Scientist: The starting design is a nanobody against an HPt domain-containing protein from Candidatus Aminicenantes.

The target sequence is: MAGKNSTPAPIDRKEALERIGGDAAFLQELLGIYDEDFHNKYDELGKAVEEKDFQVIREAGHYLKGASANLSLPALREAAWKMEQAGQNQDLKAAREALEALEREYRRLKDFLRESG

The nanobody sequence is: EVQLVESGGGLVQAGESLRLSCAASGSLESSKIVGWYRQPPGKQREGVAAINSSGNTDYAESVKGRFAISKANAKNTVYLQMNSLRPEDTAVYYCKVITDVFSYWGQGTQVTVSS

The predicted pose of the binder on its target:
């Protein structure tokens, strides 16, 4: 089997645990709060992209960027930052690409957490 | 820089209630999470409850149905309502703002529940 290209983990778990005070079981509760934020903002972003509502794109992107940073989710933070920038620049193509990246990285996070416990 | 001040602790009998307050003196990002933690005697500090700026909450299993976290209308104060207190809830309670910069703990407030 060919060697696998390395990709960064969806969560920097060591940093996340340090940031939240070291309680691994409680980290799962905080990630549950993030799940609710992600679903709400992702749905809002989907509608905003269809409607070309760049203010909502920027604001929801900004929100997810902060929420992702709080729990040390680097790929989701980057995708959310790109969404914020797309809204700032009124760049619909960039917004669509960022929406796809958000969905992909969220799925990768969920798979990672399920596999690693 | 954000300073955190916990208050509302005390000595109560089992079955009684207490309300803890966490006041932040600085500006908070809209995406911040505020958590309550506790350290029982001789045990490690553990998470109790959390609330984000959207009002979404979650709880440690040991306190679900008894504790409620909420925010004040002023947005810079978070409460922990603790009902049906048990001796096992005896601990120093801390609040914490979870951010991408630094994690700060307050000095804590003692809650003692006598049987």
């Amino acid at each position: 089997m060919a060697g696998k290209n390395s990709t960064p983990a969806p969560i920097d778990r060591k940093e996340a645990l340090e940031r939240i005070g070291g309680d691994a079981a409680f980290l799962q509760e905080l990630l549950g709060i993030y799940d609710e934020d992600f679903h709400n903002k992702y749905d809002e972003l989907g509608k905003a992209v269809e409607e070309k509502d760049f203010q909502v794109i920027r604001e929801a992107g900004h929100y997810l960027k902060g929420a992702s940073a709080n729990l040390s989710l680097p790929a989701l933070r980057e995708a959310a930052w790109k969404m914020e920038q797309a809204g700032q620049n009124q760049d619909l193509k960039a917004a669509r690409e960022a929406l796809e990246a958000l969905e992909r990285e969220y799925r990768r996070l969920k798979d990672f957490l399920r596999e690693s416990g | 820089e954000v300073q955190l001040v916990e208050s509302g602790g005390g000595l109560v009998q089992a079955g009684e209630s207490l309300r803890l307050s966490c006041a932040a003196s600085g500006s908070l990002e809209s995406s911040k999470i505020v958590g309550w933690y506790r350290q029982p005697p001789g045990k490690q500090r553990e998470g109790v409850a959390a609330i984000n700026s959207s009002g979404n909450t979650d709880y440690a299993e040991s306190v679900k149905g008894r504790f409620a976290i909420s925010k004040a209308n002023a947005k810079n104060t978070v409460y922990l309502q603790m009902n049906s207190l048990r001796p096992e809830d005896t601990a120093v309670y801390y609040c914490k703002v979870i951010t991408d910069v630094f994690s700060y703990w307050g000095q804590g407030t003692q809650v003692t529940v006598s049987s």

How does it sit?

Colleague: It lies across a mostly helical surface. Every structure and outcome here is a prediction, with no experiment behind it. Numbering is sequential along each chain, with no antibody scheme.

In CDR1, Ser31 rests against target Tyr63 and Gly66. CDR2 covers target Ile33, Glu36 and Asp37, while CDR3 hydrogen-bonds to target Arg19. The framework joins in: binder Tyr37 meets target Ile20 and Phe26, and the backbone of binder Gly47 bonds to target Asp23. Each candidate is compared with the reference, the best design so far.

Scientist: How does p.Ser103Thr affect the binder? This CDR3 serine hydrogen-bonds to the backbone of target Arg19.

Colleague: It probably falls far below the reference. No reliable pose emerges, so contacts cannot explain why one added methyl group costs so much.

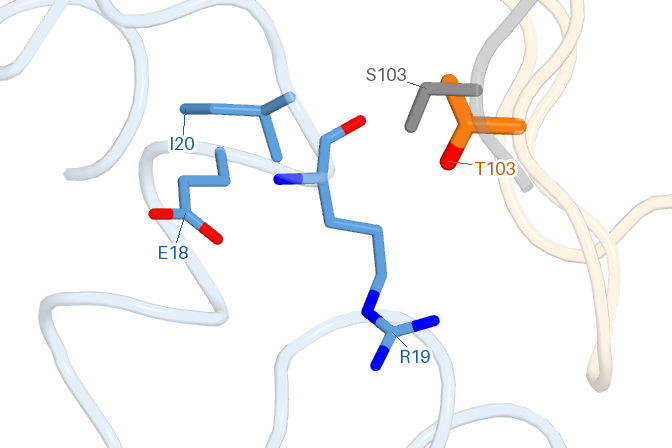
The p.Ser103Thr substitution is overlaid on the earlier pose, with the old side chain gray, the new orange, and target Glu18, Arg19 and Ile20 blue. Each close-up shows one of several predicted models, with close polar atoms joined by dashes; the text follows the consensus of the predictions, so the two can differ.

Scientist: Would p.Asn52Ser, p.Ser53Gly, p.Ser54Leu and p.Asn56Val in CDR2 disrupt binding? Both asparagines hydrogen-bond to target Asp37, and they touch target Ile33 and Glu36 respectively. Binder Ser53 grazes target Tyr63, and Ser54 bonds to it.

Colleague: No, predicted binding improves greatly, and this becomes the reference. Ser52 keeps the bond to target Asp37, and the Gly53 and Leu54 backbones bond to target Tyr63. The leucine lies against target Asp37, Asn40, Lys41 and Tyr63, and the valine covers target Ile33 and Glu36. Burying these side chains plausibly outweighs some packing lost elsewhere, though no single substitution can take the credit.

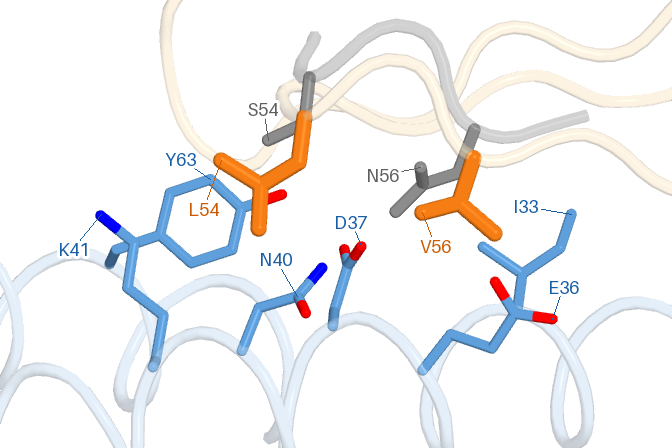
The p.Ser54Leu and p.Asn56Val sites, with target Ile33, Glu36, Asp37, Asn40, Lys41 and Tyr63.

Scientist: Are p.Ala50Leu, p.Gly53Asp, p.Asp58Asn and p.Asp100Gln harmful or helpful together? The alanine skims target Phe26, Leu30 and Ile33, and the glycine bonds to target Tyr63. Binder Asp58 touches target Glu29 and Ile33, while Asp100 meets target Arg19, Ala69 and Asn70.

Colleague: Harmful, by prediction. Leu50 packs more fully and Asn58 bonds to the backbone of target Glu29, but both backbone bonds to target Tyr63 disappear, and binder Ile98 loses target Leu30 and Asn70. Those losses may outweigh the gains.

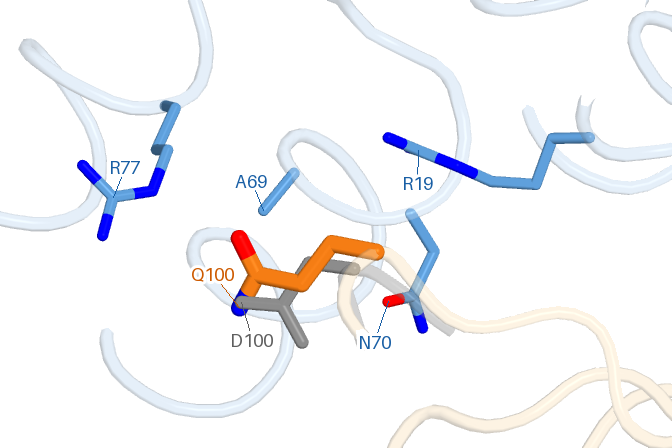
The p.Asp100Gln site, with target Arg19, Ala69, Asn70 and Arg77.

Scientist: How does p.Ser103Thr fare in the current reference, where the serine has no lasting target contact?

Colleague: It probably underperforms. Threonine makes no stable contact either. Although binder Lys96 and Trp105 gain contacts, Tyr37 and Gly53 lose their hydrogen bonds to the target. The branched side chain may alter how CDR3 sits.

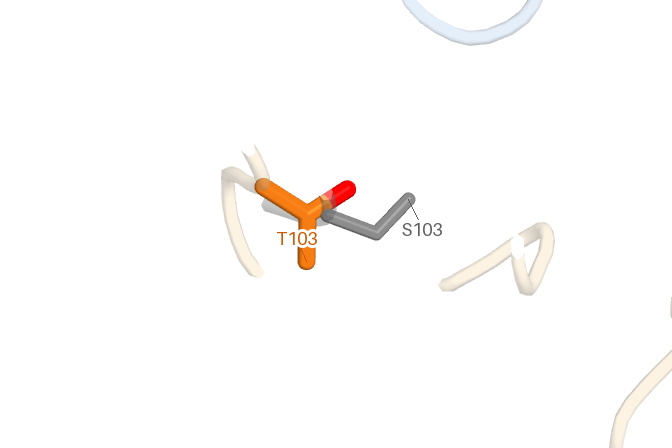
The p.Ser103Thr site, with no target residue near enough to draw.

Scientist: Would p.Leu54Tyr disrupt binding? The leucine nestles among target Asp37, Asn40, Lys41 and Tyr63.

Colleague: Yes, predicted binding suffers badly. Tyrosine keeps only target Lys41 and Tyr63, and the backbone bonds to the latter vanish. A large, flat ring seems to fit this spot less well than a branched aliphatic chain.

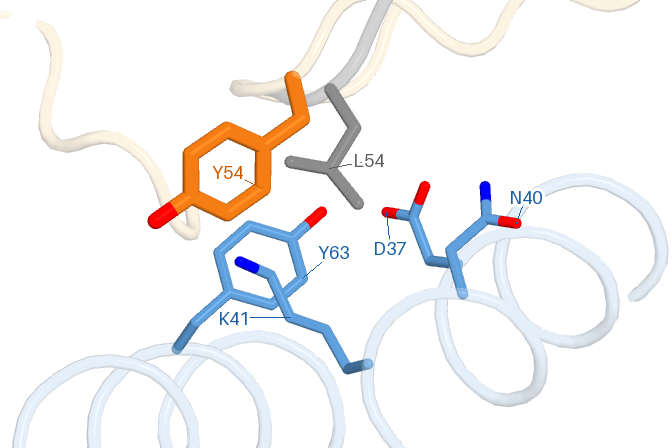
The p.Leu54Tyr site, with target Asp37, Asn40, Lys41 and Tyr63.

Scientist: Is p.Lys32Arg harmful or helpful? This CDR1 lysine only brushes target Asn70.

Colleague: Neither; it is predicted to be roughly neutral, so the reference stays. Arginine is just as peripheral and keeps the positive charge, which may be why little changes despite some hydrogen bonds shifting elsewhere.

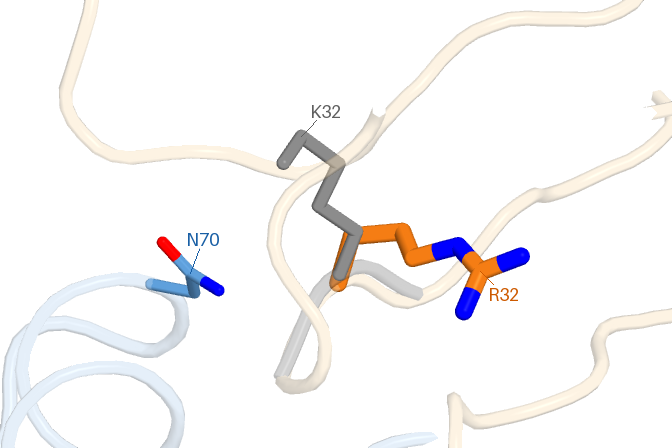
The p.Lys32Arg site, with target Asn70.

Scientist: How do p.Ser31Gly, p.Ile33Thr, p.Gly53Glu and p.Tyr59Trp compare with the reference? The serine fits against target Tyr63, Gly66 and Ala67, with a backbone bond to Asn70, and the glycine bonds to target Tyr63. The isoleucine grazes target Leu30 and Asn70, and the tyrosine grazes target Glu29.

Colleague: They probably do far worse, and no dependable pose results. Losing the serine's close fit or crowding the glycine's position could contribute, but the four effects cannot be separated.

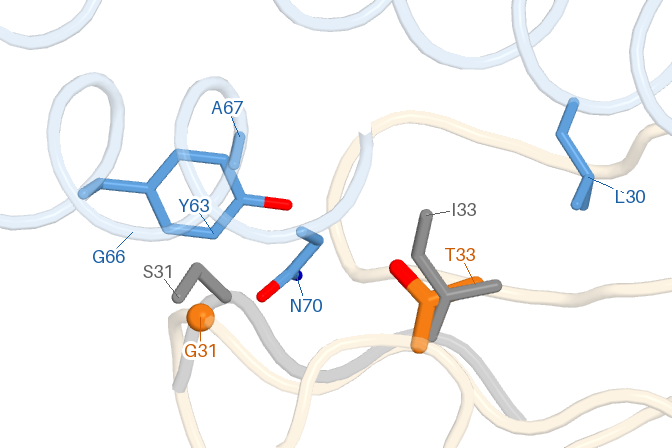
The p.Ser31Gly and p.Ile33Thr sites, overlaid on the earlier pose with target Leu30, Tyr63, Gly66, Ala67 and Asn70.

Scientist: Would p.Ser52Gly disrupt binding? That serine hydrogen-bonds to target Asp37.

Colleague: Yes, binding is expected to weaken. Glycine merely skims target Ile33, and binder Tyr37, Gly53 and Ile98 also lose hydrogen bonds. The serine hydroxyl likely helps anchor CDR2 to the target's carboxylate.

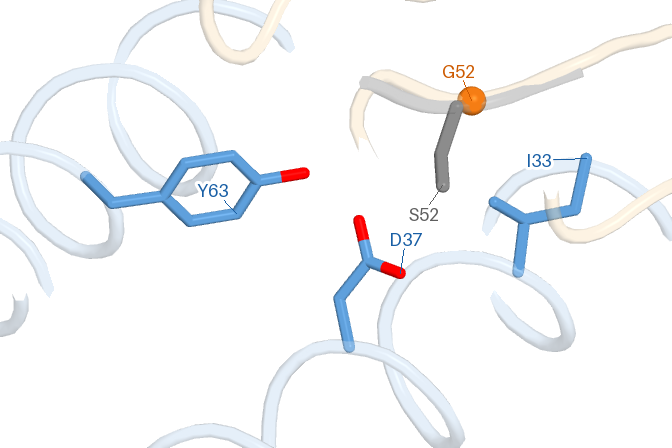
The p.Ser52Gly site, with target Ile33, Asp37 and Tyr63.

Scientist: Are p.Ser31Arg, p.Ala50Tyr, p.Asp58Gly and p.Lys96Arg harmful or helpful? The serine sits against target Gly66 and its neighbours, and the aspartate against target Glu29 and Ile33. The alanine lightly touches the target's Phe26 patch, and the lysine its Arg19.

Colleague: Very harmful, by prediction, with no trustworthy pose. Large side chains may lack room at binder positions 31 and 50, although neither change is isolated.

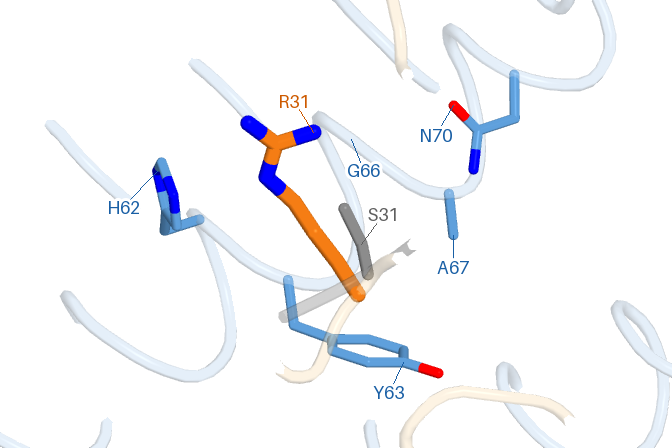
The p.Ser31Arg site, with target His62, Tyr63, Gly66, Ala67 and Asn70.

Scientist: Evaluate p.Ser31Met, p.Ala50Trp, p.Thr57Met and p.Asp58Asn. The threonine just reaches target Ile33, and the other three start from the same contacts as before.

Colleague: This candidate probably trails the reference by a wide margin. Its placement is uncertain. It also enlarges binder positions 31 and 50, which fits the crowding idea without proving it.

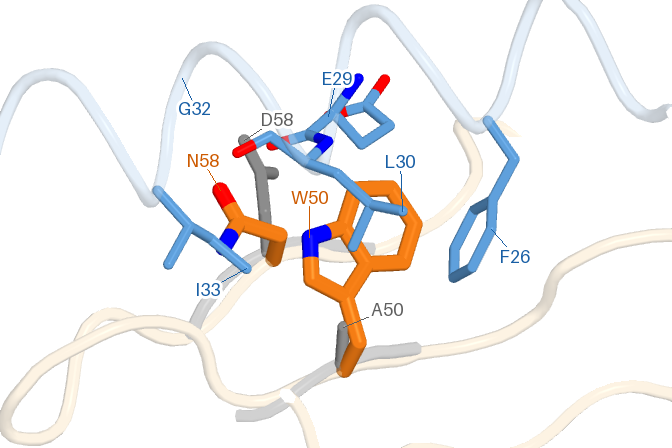
The p.Ala50Trp and p.Asp58Asn sites, overlaid on the earlier pose with target Phe26, Glu29, Leu30 and Ile33.

Scientist: Would p.Ile33Arg, p.Tyr59Pro, p.Lys96Asn and p.Asp100Leu disrupt binding? The first three residues hardly touch the target. The aspartate rests on target Ala69, and its backbone bonds to target Arg19 and Asn70.

Colleague: Yes, severe disruption is predicted, with no convincing pose. A charge near target Leu30 or a proline distorting the binder's backbone might be responsible, but there are no contacts to check.

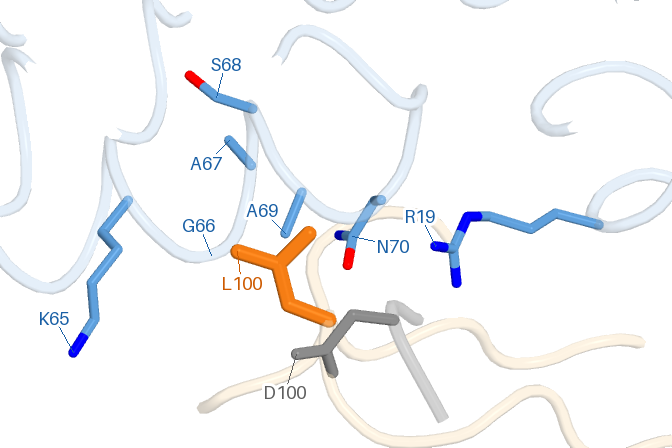
The p.Asp100Leu site, overlaid on the earlier pose with target Arg19, Ala69 and Asn70.

Scientist: Is p.Lys32Val harmful or helpful? This is the lysine that brushes target Asn70.

Colleague: Helpful, by prediction, and it becomes the reference. Valine likewise only brushes that asparagine. Binder Ala50 settles onto target Phe26, while binder Ile98 and Asp100 each lose a backbone bond. The contacts give no clear explanation; perhaps a short, uncharged residue shapes CDR1 better than lysine or arginine.

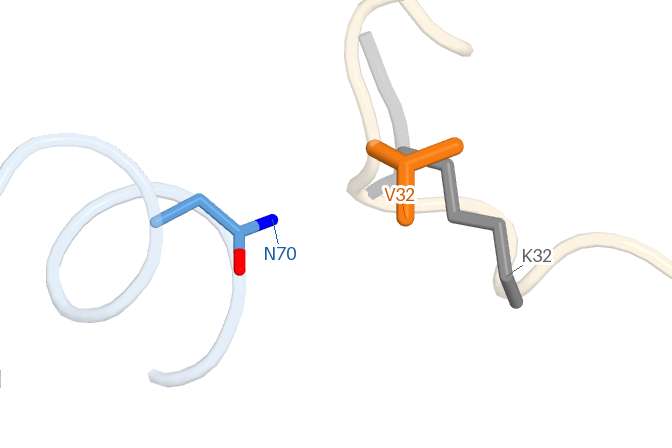
The p.Lys32Val site, with target Asn70.

Scientist: How does p.Ser30Glu affect things? This CDR1 serine leans on target Tyr63.

Colleague: It probably outperforms the reference, and takes its place. Glutamate leans on the same ring. Its longer chain or negative charge may suit the surroundings, but the unchanged contacts leave the gain unexplained.

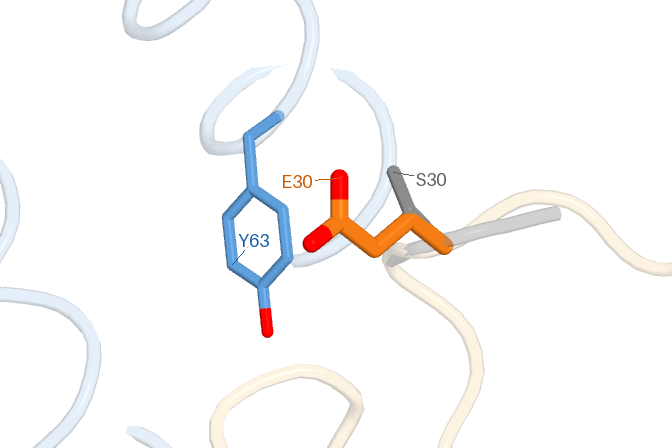
The p.Ser30Glu site, with target Tyr63.

Scientist: Would p.Asp58Ala disrupt binding? The aspartate lies against target Ile33 and Glu29, close to the latter's negative charge.

Colleague: No, predicted binding looks undisturbed, and the reference stays. Alanine touches both residues without the like charge, while binder Ala50 loses target Phe26. Any repulsion seems minor, or its relief is offset.

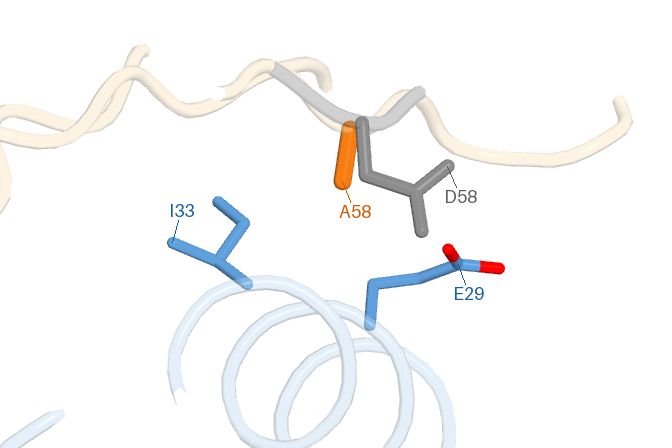
The p.Asp58Ala site, with target Glu29 and Ile33.

Scientist: Is p.Val56Thr harmful or helpful? The valine covers target Ile33 and Glu36.

Colleague: Neither, by prediction, so valine stays. The similarly shaped threonine keeps that packing and adds a hydrogen bond to target Asp37. The bond may only repay the cost of taking a hydroxyl out of water.

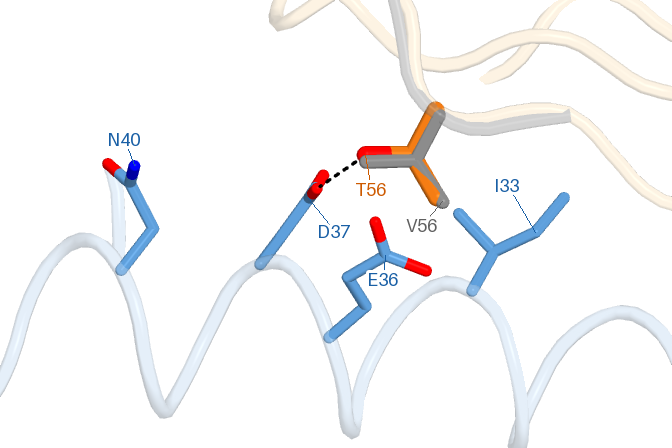
The p.Val56Thr site, with target Ile33, Glu36, Asp37 and Asn40.

Scientist: Evaluate p.Asp100Glu in CDR3. The aspartate rests on target Ala69, with a backbone bond to target Asn70.

Colleague: It probably matches the reference and is not carried forward. Glutamate keeps both contacts and forms a salt bridge with target Arg77. Such bridges often add little when water competes for the charges, which may apply here.

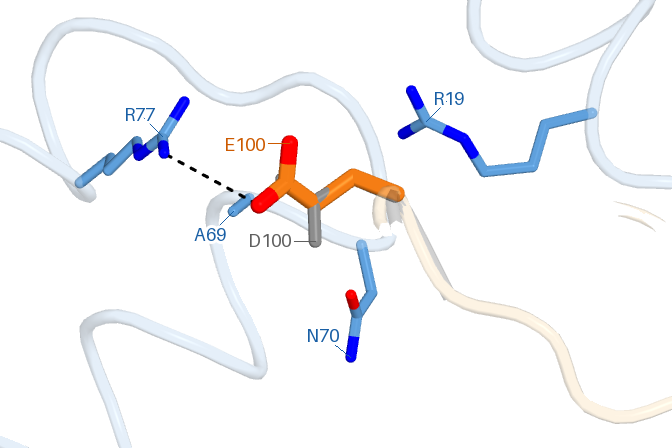
The p.Asp100Glu site, with target Arg19, Ala69, Asn70 and Arg77.

Scientist: Would p.Asp58Thr disrupt binding? The aspartate still sits against target Glu29 and Ile33.

Colleague: No, modelled binding is about the same, and the reference stands. Threonine keeps the packing and hydrogen-bonds to target Glu29. Binder Leu54 gains a backbone bond to target Tyr63, while binder Ala50 loses target Phe26. As with alanine, the position appears tolerant.

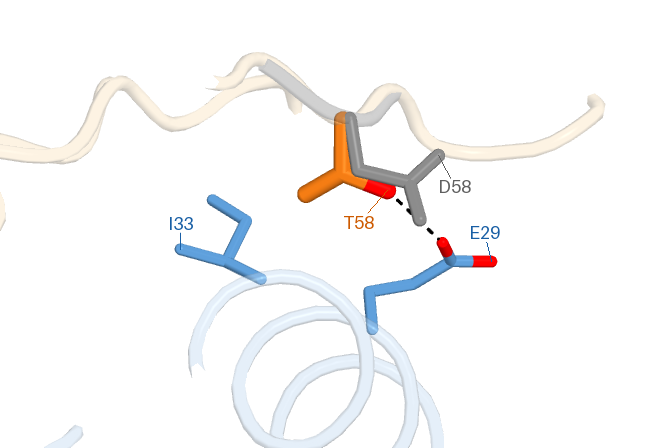
The p.Asp58Thr site, with target Glu29 and Ile33.

Scientist: Are p.Ser52Leu, p.Thr57Pro, p.Asp58Gly and p.Ile98Phe harmful or helpful? The serine bonds to target Asp37, the threonine grazes target Ile33, the aspartate touches target Glu29 and Ile33, and the isoleucine rests on target Leu30.

Colleague: Strongly harmful, by prediction. The pose shifts: Leu52 meets target Ile33, Tyr34 and Leu71, and Phe98 meets target Arg19 and Ile20. The serine's hydrogen bond is gone, and CDR1 loses contacts with target His62 and Tyr63. The new packing apparently cannot replace those anchors, though the blame cannot be divided.

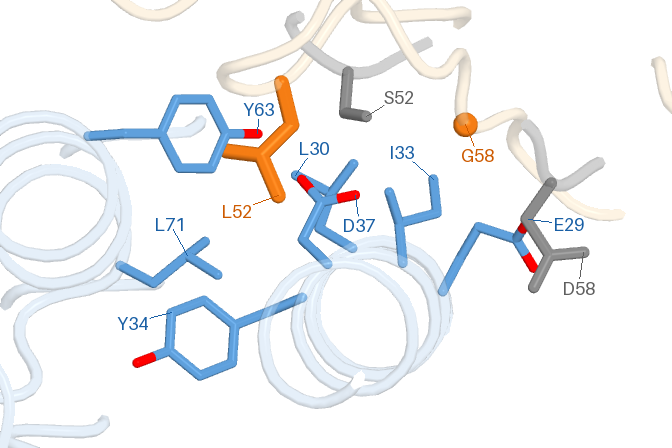
The p.Ser52Leu and p.Asp58Gly sites, with target Glu29, Ile33, Tyr34, Asp37 and Leu71.

Scientist: How do p.Leu54Ile, p.Val56Tyr, p.Ile98Tyr and p.Asp100Gln compare with the reference? The leucine touches target Asp37, Lys41 and Tyr63, and the valine target Ile33 and Glu36. The isoleucine meets target Leu30, and the aspartate target Ala69 and Asn70.

Colleague: They probably do far worse. Ile54 and Gln100 keep their predecessors' contacts and add others. Tyr56 leaves target Ile33 for Asp37 and Asn40, and Tyr98 reaches target Ile20 as binder Tyr37 loses its packing there. The new rings may displace useful packing, but contacts alone do not explain so large a drop.

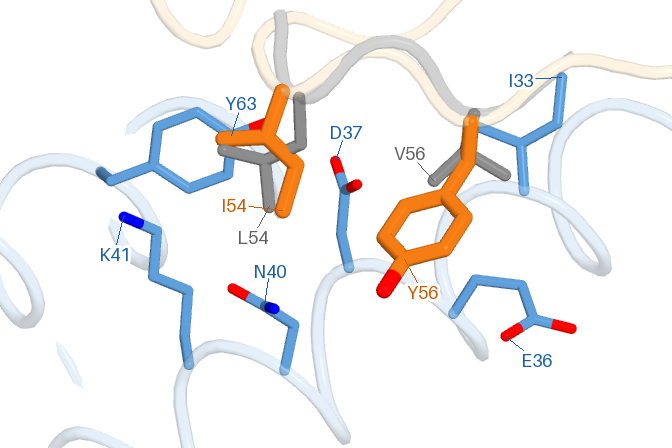
The p.Leu54Ile and p.Val56Tyr sites, with target Ile33, Glu36, Asp37, Asn40, Lys41 and Tyr63.

Scientist: Which design is best overall?

Colleague: The one carrying p.Ser30Glu, p.Lys32Val, p.Asn52Ser, p.Ser53Gly, p.Ser54Leu and p.Asn56Val. It is predicted to be far better than the start, with a confidently modelled interface.

Its sequence is: EVQLVESGGGLVQAGESLRLSCAASGSLEESVIVGWYRQPPGKQREGVAAISGLGVTDYAESVKGRFAISKANAKNTVYLQMNSLRPEDTAVYYCKVITDVFSYWGQGTQVTVSS

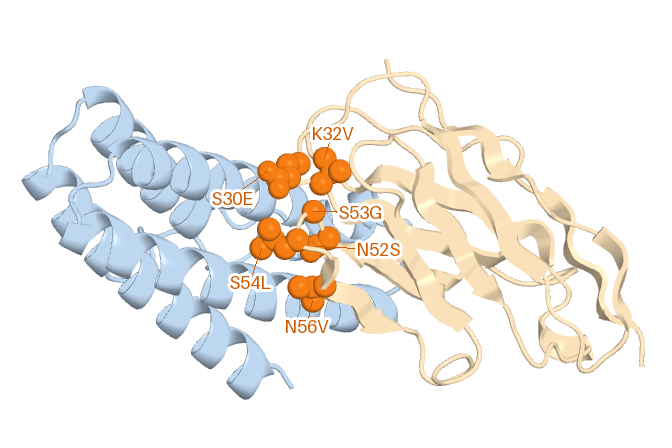
The whole final complex, with the target pale blue, the binder pale orange, and side chains that differ from the start as orange spheres.

Scientist: What does this target want from a binder?

Colleague: The predictions favor a CDR2 with a small hydrogen-bonding residue at 52 for target Asp37, glycine at 53, leucine at 54 against target Lys41 and Tyr63, and valine or threonine at 56 over target Ile33 and Glu36. In CDR1 they favor glutamate at 30 and valine at 32, around a small Ser31 that fits against target Gly66 and Ala67, while binder Glu29 bonds to target His62.

Binder Tyr37, Ala50, Ile33 and Ile98 cover the target's hydrophobic Ile20, Phe26 and Leu30. The backbones of binder Gly47, Thr99 and Asp100 bond to target Asp23, Arg19 and Asn70 respectively. Binder position 58 accepts alanine or threonine, and 100 accepts glutamate, but extra polar contacts there bring no predicted gain.

The predictions argue against glycine at binder position 52, tyrosine at 54 and threonine at 103. They also disfavor bulky replacements at 31, 50, 56 and 98, though that evidence, like the case for glycine at 53, comes only from combined substitutions.